GrpB family protein from Bacillales: what a nanobody needs at the helix and Pro-Ser loop site

A single aspartate sits beside a greasy stretch of helix, and that mix of one charge and several oily side chains gives this site its character. The target is a GrpB family protein from Bacillales, and the binder is a 113-residue nanobody. Every structure and every effect on binding described here is computed, read from a structure prediction model's view of the interface and not measured, so whether any of these designs really binds is unknown.

Target sequence: MRKVDVEPWTTEWVMKYEAEAAMLRSIFTDQLLGIHHIGSTSVSAIGYAKPIIDILLLVRQIQDVPLYYESLRLAGYEPRGENGIAGREYFVKGHDQRTHHLHVYEPSHLQAVQHLLFRDYLIHHPLNARQYGELKRQLAALYPSDPAAYQQAKADHCQSIMNNAQQWKDMNPGG

Starting nanobody: EVQLVESGGGVVQPGGSLRLSCVASRIDYSLKNAAWYRQTPGNQRDWLATILYTGYDIYADSVKGRFTVSRDNAKNTVYLQMNSLRPEDTALYYCRDLEKGYWGQGTLVTVSS

Residue numbers run sequentially along each chain, not in an antibody scheme. The aspartate is the target's Asp120, and its oily neighbours are Val113, Leu116 and Leu117. In the starting model, the binder's Tyr56, in CDR2, lies over all four; its side chain also hydrogen-bonds to Asp120 and to the backbone of Leu116 and Leu117. Nearby in CDR2, Leu52 packs against the target's Val113 and Ile58 against Leu116. In CDR3, Leu98 rests on the target's Ser108. On the framework side, the binder's Asp46 forms a salt bridge with the target's Arg60, Gln44 hydrogen-bonds to Gln61, and Trp47 covers Leu33, Leu58 and Pro107. "The template" below means the best design so far, and each variant carries its mutations on top of it.

The first variant combines Thr54 to Asp with Leu98 to Tyr. Thr54, in CDR2, only grazes the target's Gln166, Trp168 and Lys169, while Leu98 packs on Ser108. Variant Thr54 to Asp plus Leu98 to Tyr -> predicted affinity loss, and a large one. The template stays. The model no longer places the binder with confidence, so there are no new contacts to read. The bulk of a tyrosine at 98 may be hard to fit, but the two mutations are not separated.

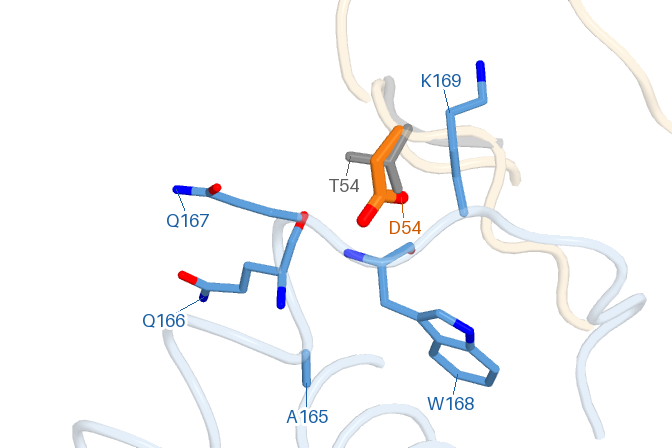
Thr54 to Asp laid onto the earlier pose, with the old side chain in gray, the new one in orange and target residues Gln166, Trp168 and Lys169 among those in blue. Throughout, dashed lines are the polar contacts of just the one model drawn; a bond that most other predictions lack is treated as absent in the text.

The next variant pairs Thr54 to Val with Tyr56 to Trp. Thr54 has the same light contacts as before; Tyr56 has its packing on the helix and its hydrogen bonds. Relative to the template, the pair makes the binder a far poorer predicted binder of the target, and the template is kept. The pose is too uncertain to show what Val54 or Trp56 would touch. Tryptophan is larger than tyrosine and lacks its hydroxyl, which probably matters here.

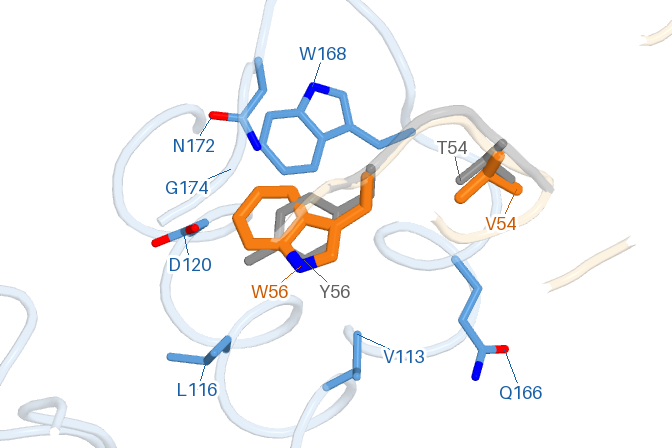
Tyr56 to Trp and Thr54 to Val laid onto the earlier pose, near target residues Val113, Leu116, Asp120 and Gln166.

Another variant carries Leu52 to Met and Glu99 to His. Leu52 packs on the target's Val113, and Glu99, in CDR3, comes only lightly against Leu110. As far as binding the target goes, this pair is predicted to be strongly detrimental, so the template is unchanged. No reliable placement comes back. Methionine is also greasy, and Glu99 had little contact to lose, so the contacts do not explain the size of the drop.

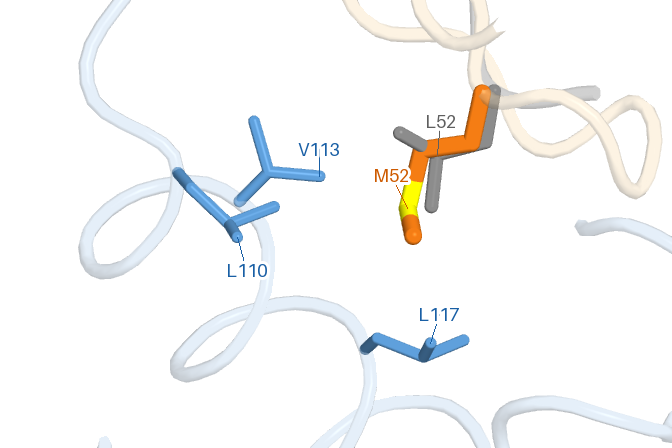
Leu52 to Met, near target residues Leu110, Val113 and Leu117.

Thr54 to Leu and Ile58 to Leu come together in the next variant. Thr54 skims Gln166, Trp168 and Lys169 of the target; Ile58 packs on Leu116. The pair is a probable impairment on the target, and a severe one by prediction. The template stands. The new leucines have no trustworthy contacts. Leucine and isoleucine are equally greasy but differently shaped, so fit may be at fault, though the model does not show it.

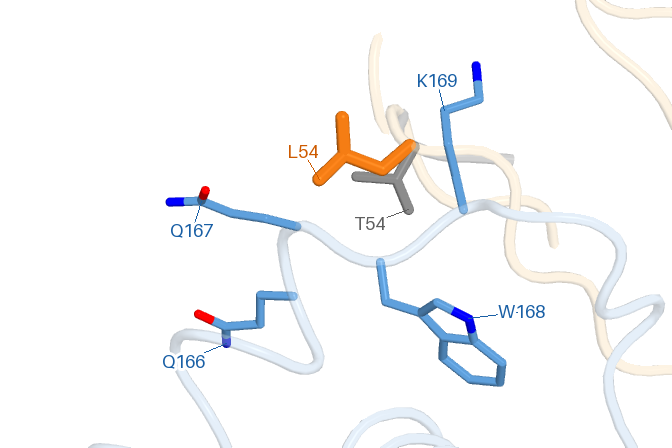
Thr54 to Leu laid onto the earlier pose, near target residues Gln166, Trp168 and Lys169.

Next come Tyr56 to Phe and Asp57 to Tyr. Tyr56 has its helix packing and hydrogen bonds, while its neighbour Asp57 lightly meets the target's Asn172, Pro173 and Gly175. Under these two mutations, predicted binding to the target is far worse, and the template remains. The modelled complex is not dependable enough to assign contacts. Phenylalanine keeps the ring but loses the hydroxyl, so the missing hydrogen bonds are a likely part of the cost; the share due to Tyr57 is unknown.

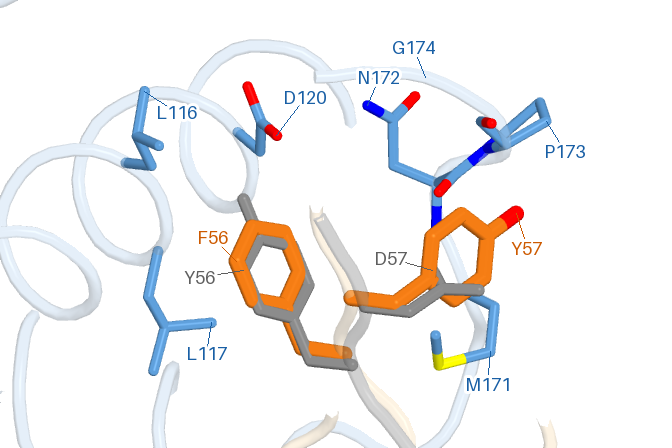
Tyr56 to Phe and Asp57 to Tyr, near target residues Leu116, Leu117, Asp120, Asn172 and Pro173.

Tyr56 to Ile is then tried with Ile58 to Val. The first replaces the tyrosine over Val113, Leu116, Leu117 and Asp120; the second trims the side chain packed on Leu116. Variant Tyr56 to Ile plus Ile58 to Val -> predicted affinity loss, again large. The template holds. No clear pose emerges. Isoleucine is greasy enough for the oily residues but has neither ring nor hydroxyl, which probably leaves Asp120 without a partner.

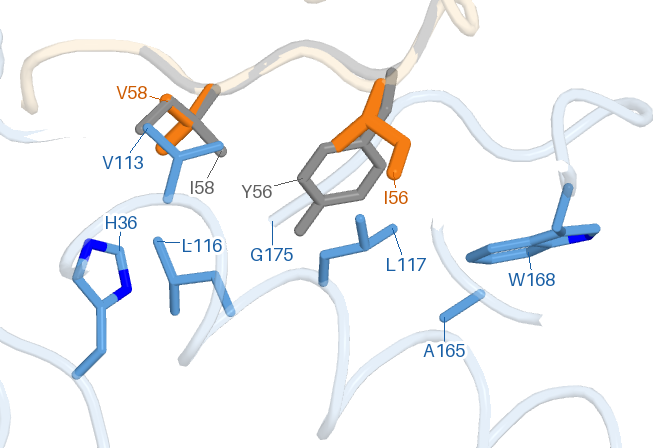
Tyr56 to Ile and Ile58 to Val laid onto the earlier pose, near target residues Val113, Leu116 and Leu117.

The following variant has Tyr56 to Leu and Tyr59 to Val. Tyr56 makes the contacts already described; Tyr59, also in CDR2, has no steady contact with the target. Relative to the template, this variant is a much poorer predicted binder of the target, and the template is retained. The model cannot settle the complex. Leucine, like isoleucine, offers grease without a hydrogen-bonding group, a plausible reason for the loss.

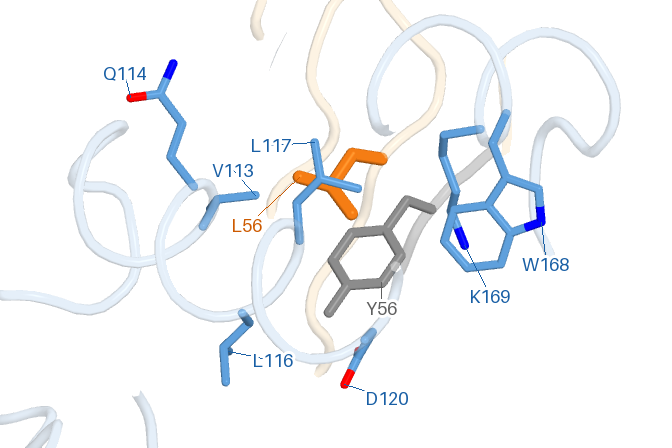
Tyr56 to Leu, near target residues Val113, Leu116, Leu117 and Asp120.

Thr50 to Asn and Tyr56 to Asn follow. Thr50, in CDR2, sits loosely by the target's Pro107 and Val113, and Tyr56 covers the helix. As far as binding the target goes, the two asparagines together are predicted to be highly detrimental. The template does not change. Their contacts cannot be assigned. Asparagine can hydrogen-bond, but it is small and polar, so it probably covers the oily helix residues poorly at 56.

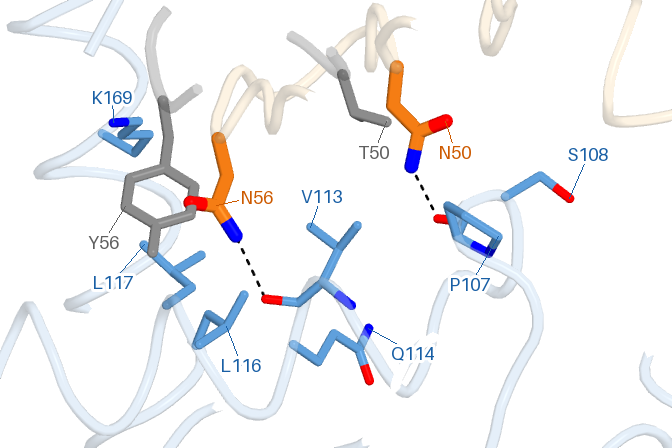
Tyr56 to Asn and Thr50 to Asn, near target residues Pro107, Val113, Leu116 and Leu117.

The next variant joins Asp57 to Leu with Tyr59 to Gln. Asp57 lightly meets Asn172, Pro173 and Gly175 of the target, and Tyr59 holds nothing steadily. The pair is a probable improvement on the target, and this variant becomes the template. Neither new side chain makes a steady contact; instead the whole pose shifts. The binder's Tyr37 now hydrogen-bonds to Ser108, and Thr50 packs on Val113 while its side chain hydrogen-bonds to the backbone of Pro107. In exchange, Trp47 leaves Leu33 and Leu58, and Asp61 gives up a salt bridge with Arg25. The benefit therefore looks indirect, and the contacts do not say which mutation brings it.

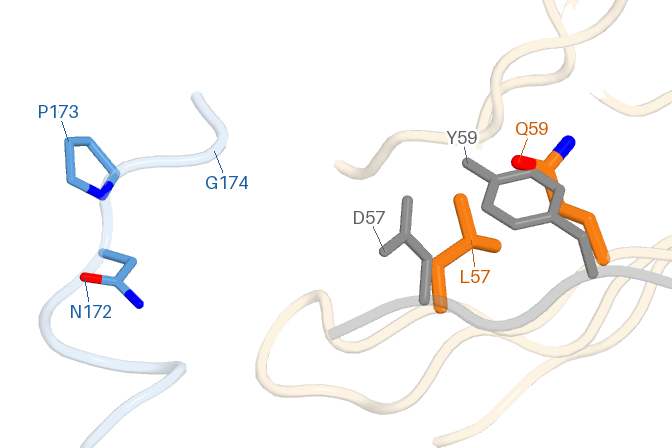
Asp57 to Leu and Tyr59 to Gln, near target residues Asn172, Pro173 and Gly174.

On this new template, Tyr56 to Phe is tried with Gln59 to Tyr, which restores the starting residue at 59. Tyr56 still packs on Val113, Leu116, Leu117 and Asp120, with side-chain hydrogen bonds to Asp120 and the backbone of Leu116; Gln59 has no steady contact. Under this pair, predicted binding to the target is far worse, so the template is not replaced. The pose is again unclear. Loss of the tyrosine hydroxyl is a likely contributor, but the change at 59 may add to it.

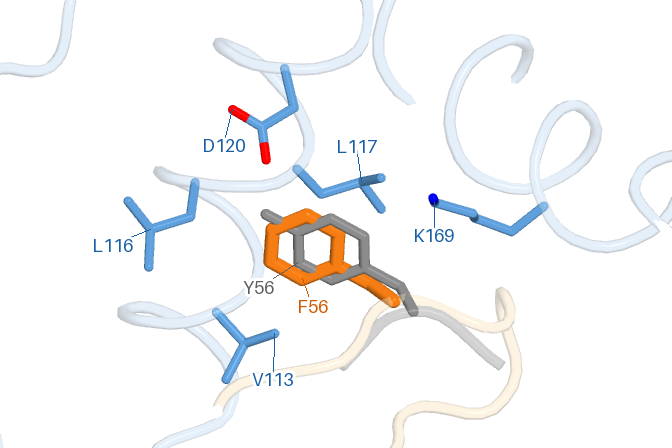
Tyr56 to Phe laid onto the earlier pose, near target residues Val113, Leu116, Leu117 and Asp120.

Thr54 to Ile and Leu98 to Ile come next. In the shifted pose Thr54 packs on the target's Gln166 and Lys169, and Leu98 on Ser108 and Leu110. Variant Thr54 to Ile plus Leu98 to Ile -> predicted affinity gain, and it becomes the template. Ile54 now packs on Leu117, Gln166 and Met171, and Tyr56 also reaches Met171. Ile98 keeps Ser108 but leaves Leu110. Greasy contact with Leu117 and Met171 is the likelier source of the gain, though the two mutations are not tested apart.

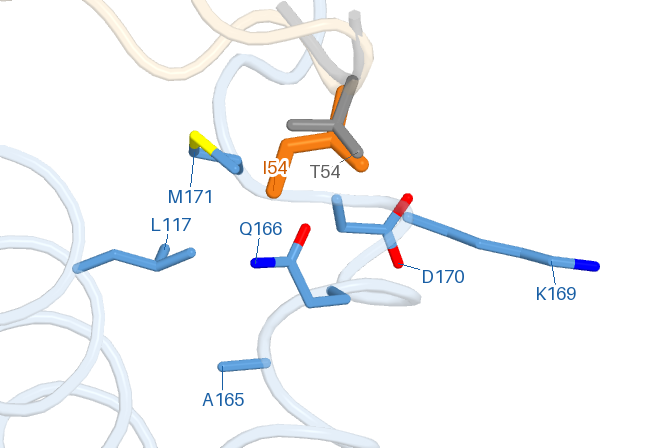
Thr54 to Ile, near target residues Leu117, Gln166, Lys169 and Met171.

Tyr56 to Ser is then paired with Ile58 to Val. Tyr56 now covers Val113, Leu116, Leu117, Asp120 and Met171 and keeps its hydrogen bonds, while Ile58 packs on Val113. Relative to the template, the pair gives a far poorer predicted binder of the target, and the template stays in place. No contacts can be trusted. Serine has a hydroxyl but is much smaller than tyrosine, so it probably leaves the oily surface uncovered.

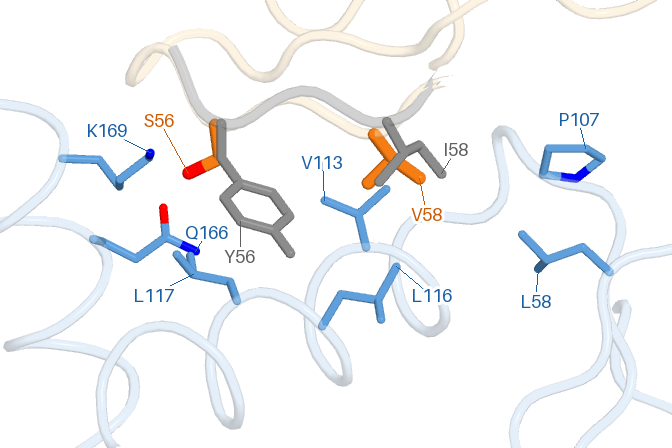
Tyr56 to Ser and Ile58 to Val, near target residues Val113, Leu116 and Leu117.

A further variant places tyrosine at two sites, Thr50 to Tyr and Ile98 to Tyr. Thr50 hydrogen-bonds to the backbone of Pro107 and packs on Val113; Ile98 packs on Ser108. As far as binding the target goes, the pair is predicted to be severely detrimental, and the template is kept. The complex is not confidently modelled. Two much larger side chains probably crowd this part of the interface.

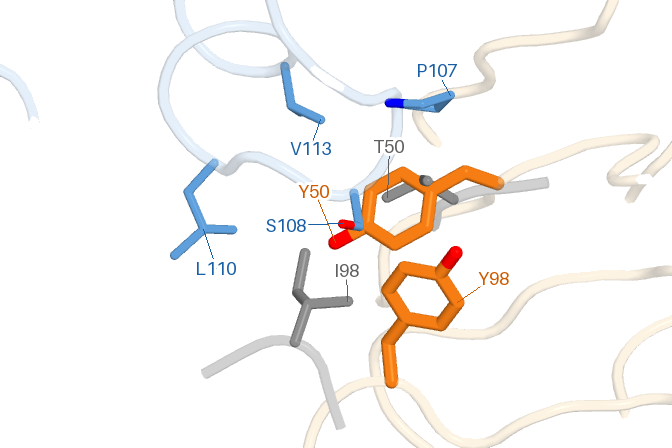
Thr50 to Tyr and Ile98 to Tyr, near target residues Pro107, Ser108, Leu110 and Val113.

Gly55 to Asn and Tyr56 to Val are combined next. Gly55, in CDR2, just meets the target's Met171, and Tyr56 has its full set of contacts. The pair is a probable impairment on the target, with a large predicted loss. The template remains. Its new contacts are unresolved. Valine is greasy but small and cannot replace the tyrosine's hydrogen bonds, which likely hurts; the effect of Asn55 is not isolated.

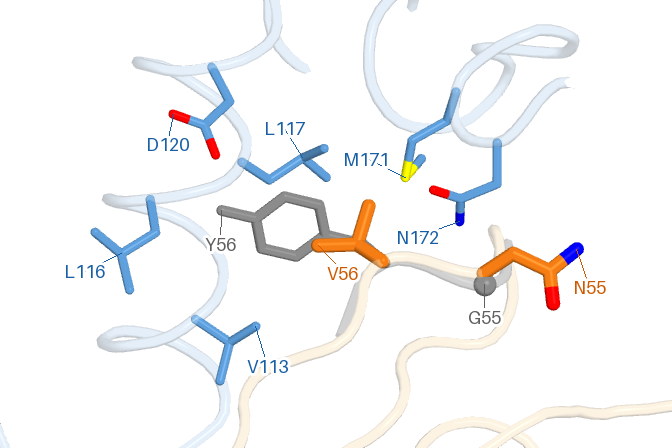
Tyr56 to Val and Gly55 to Asn laid onto the earlier pose, near target residues Val113, Leu116, Asp120 and Met171.

Ile54 to Thr, which restores the starting residue at 54, is tried with Gly55 to Leu. Ile54 packs on Leu117, Gln166 and Met171; Gly55 has its slight contact with Met171. Under these mutations, predicted binding to the target is worse, plainly but not drastically, and the template stays. Thr54 keeps only Gln166, and Leu55 finds no steady contact. The lost greasy packing on Leu117 and Met171 probably contributes.

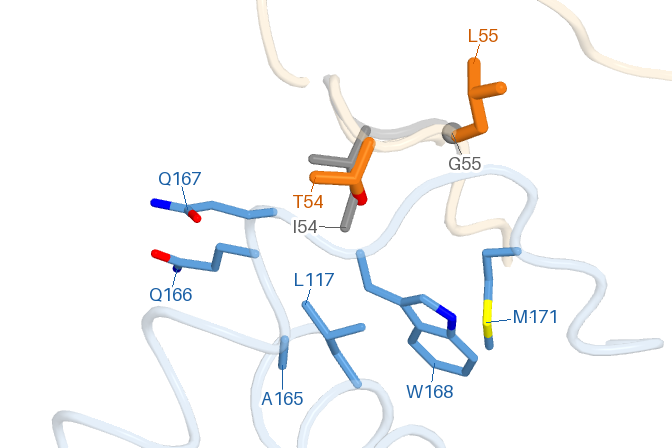
Ile54 to Thr and Gly55 to Leu, near target residues Leu117, Gln166 and Met171.

The best design is thus the variant with Ile54 and Ile98, built on Leu57 and Gln59. It is predicted to bind far better than the starting nanobody, with a confidently modelled interface.

Final nanobody: EVQLVESGGGVVQPGGSLRLSCVASRIDYSLKNAAWYRQTPGNQRDWLATILYIGYLIQADSVKGRFTVSRDNAKNTVYLQMNSLRPEDTALYYCRDIEKGYWGQGTLVTVSS

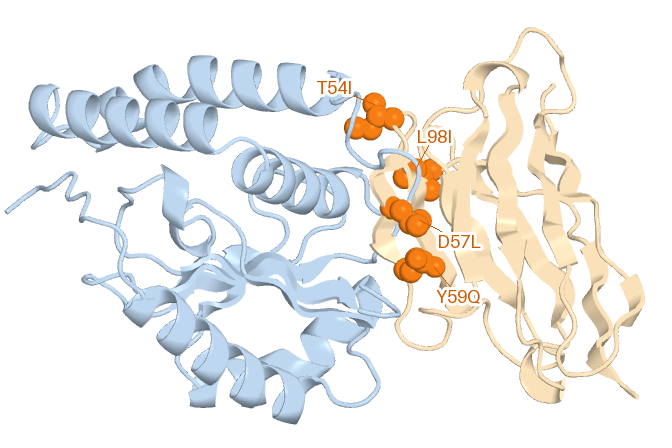
The whole final complex, with the target in pale blue, the binder in pale orange and the side chains that differ from the start as orange spheres.

What this target wants, as far as the predictions go, is a tyrosine at binder position 56. It pairs a ring for Val113, Leu116, Leu117 and Met171 with a hydroxyl for Asp120 and the Leu116 backbone. Trp, Phe, Ile, Leu, Asn, Ser and Val all do far worse there, although always alongside a second mutation. Position 54 favors isoleucine, which meets Leu117 and Met171; Asp, Val and Leu fail there in pairs on the starting design, so grease alone is no guarantee. Leu52 and Ile58 supply greasy contact with Val113, and even conservative swaps at either fall in company with others. Position 50 favors a small threonine by Pro107, and position 98 a compact greasy residue by Ser108; tyrosine is best avoided at both, with the same doubt about paired mutations. Leu57 and Gln59 are favored as a pair, for reasons their own contacts do not show. At the polar edge, Asp46 with Arg60, Gln44 with Gln61, and Tyr37 and Arg96 with Ser108 are worth keeping, though none of these binder residues has been varied.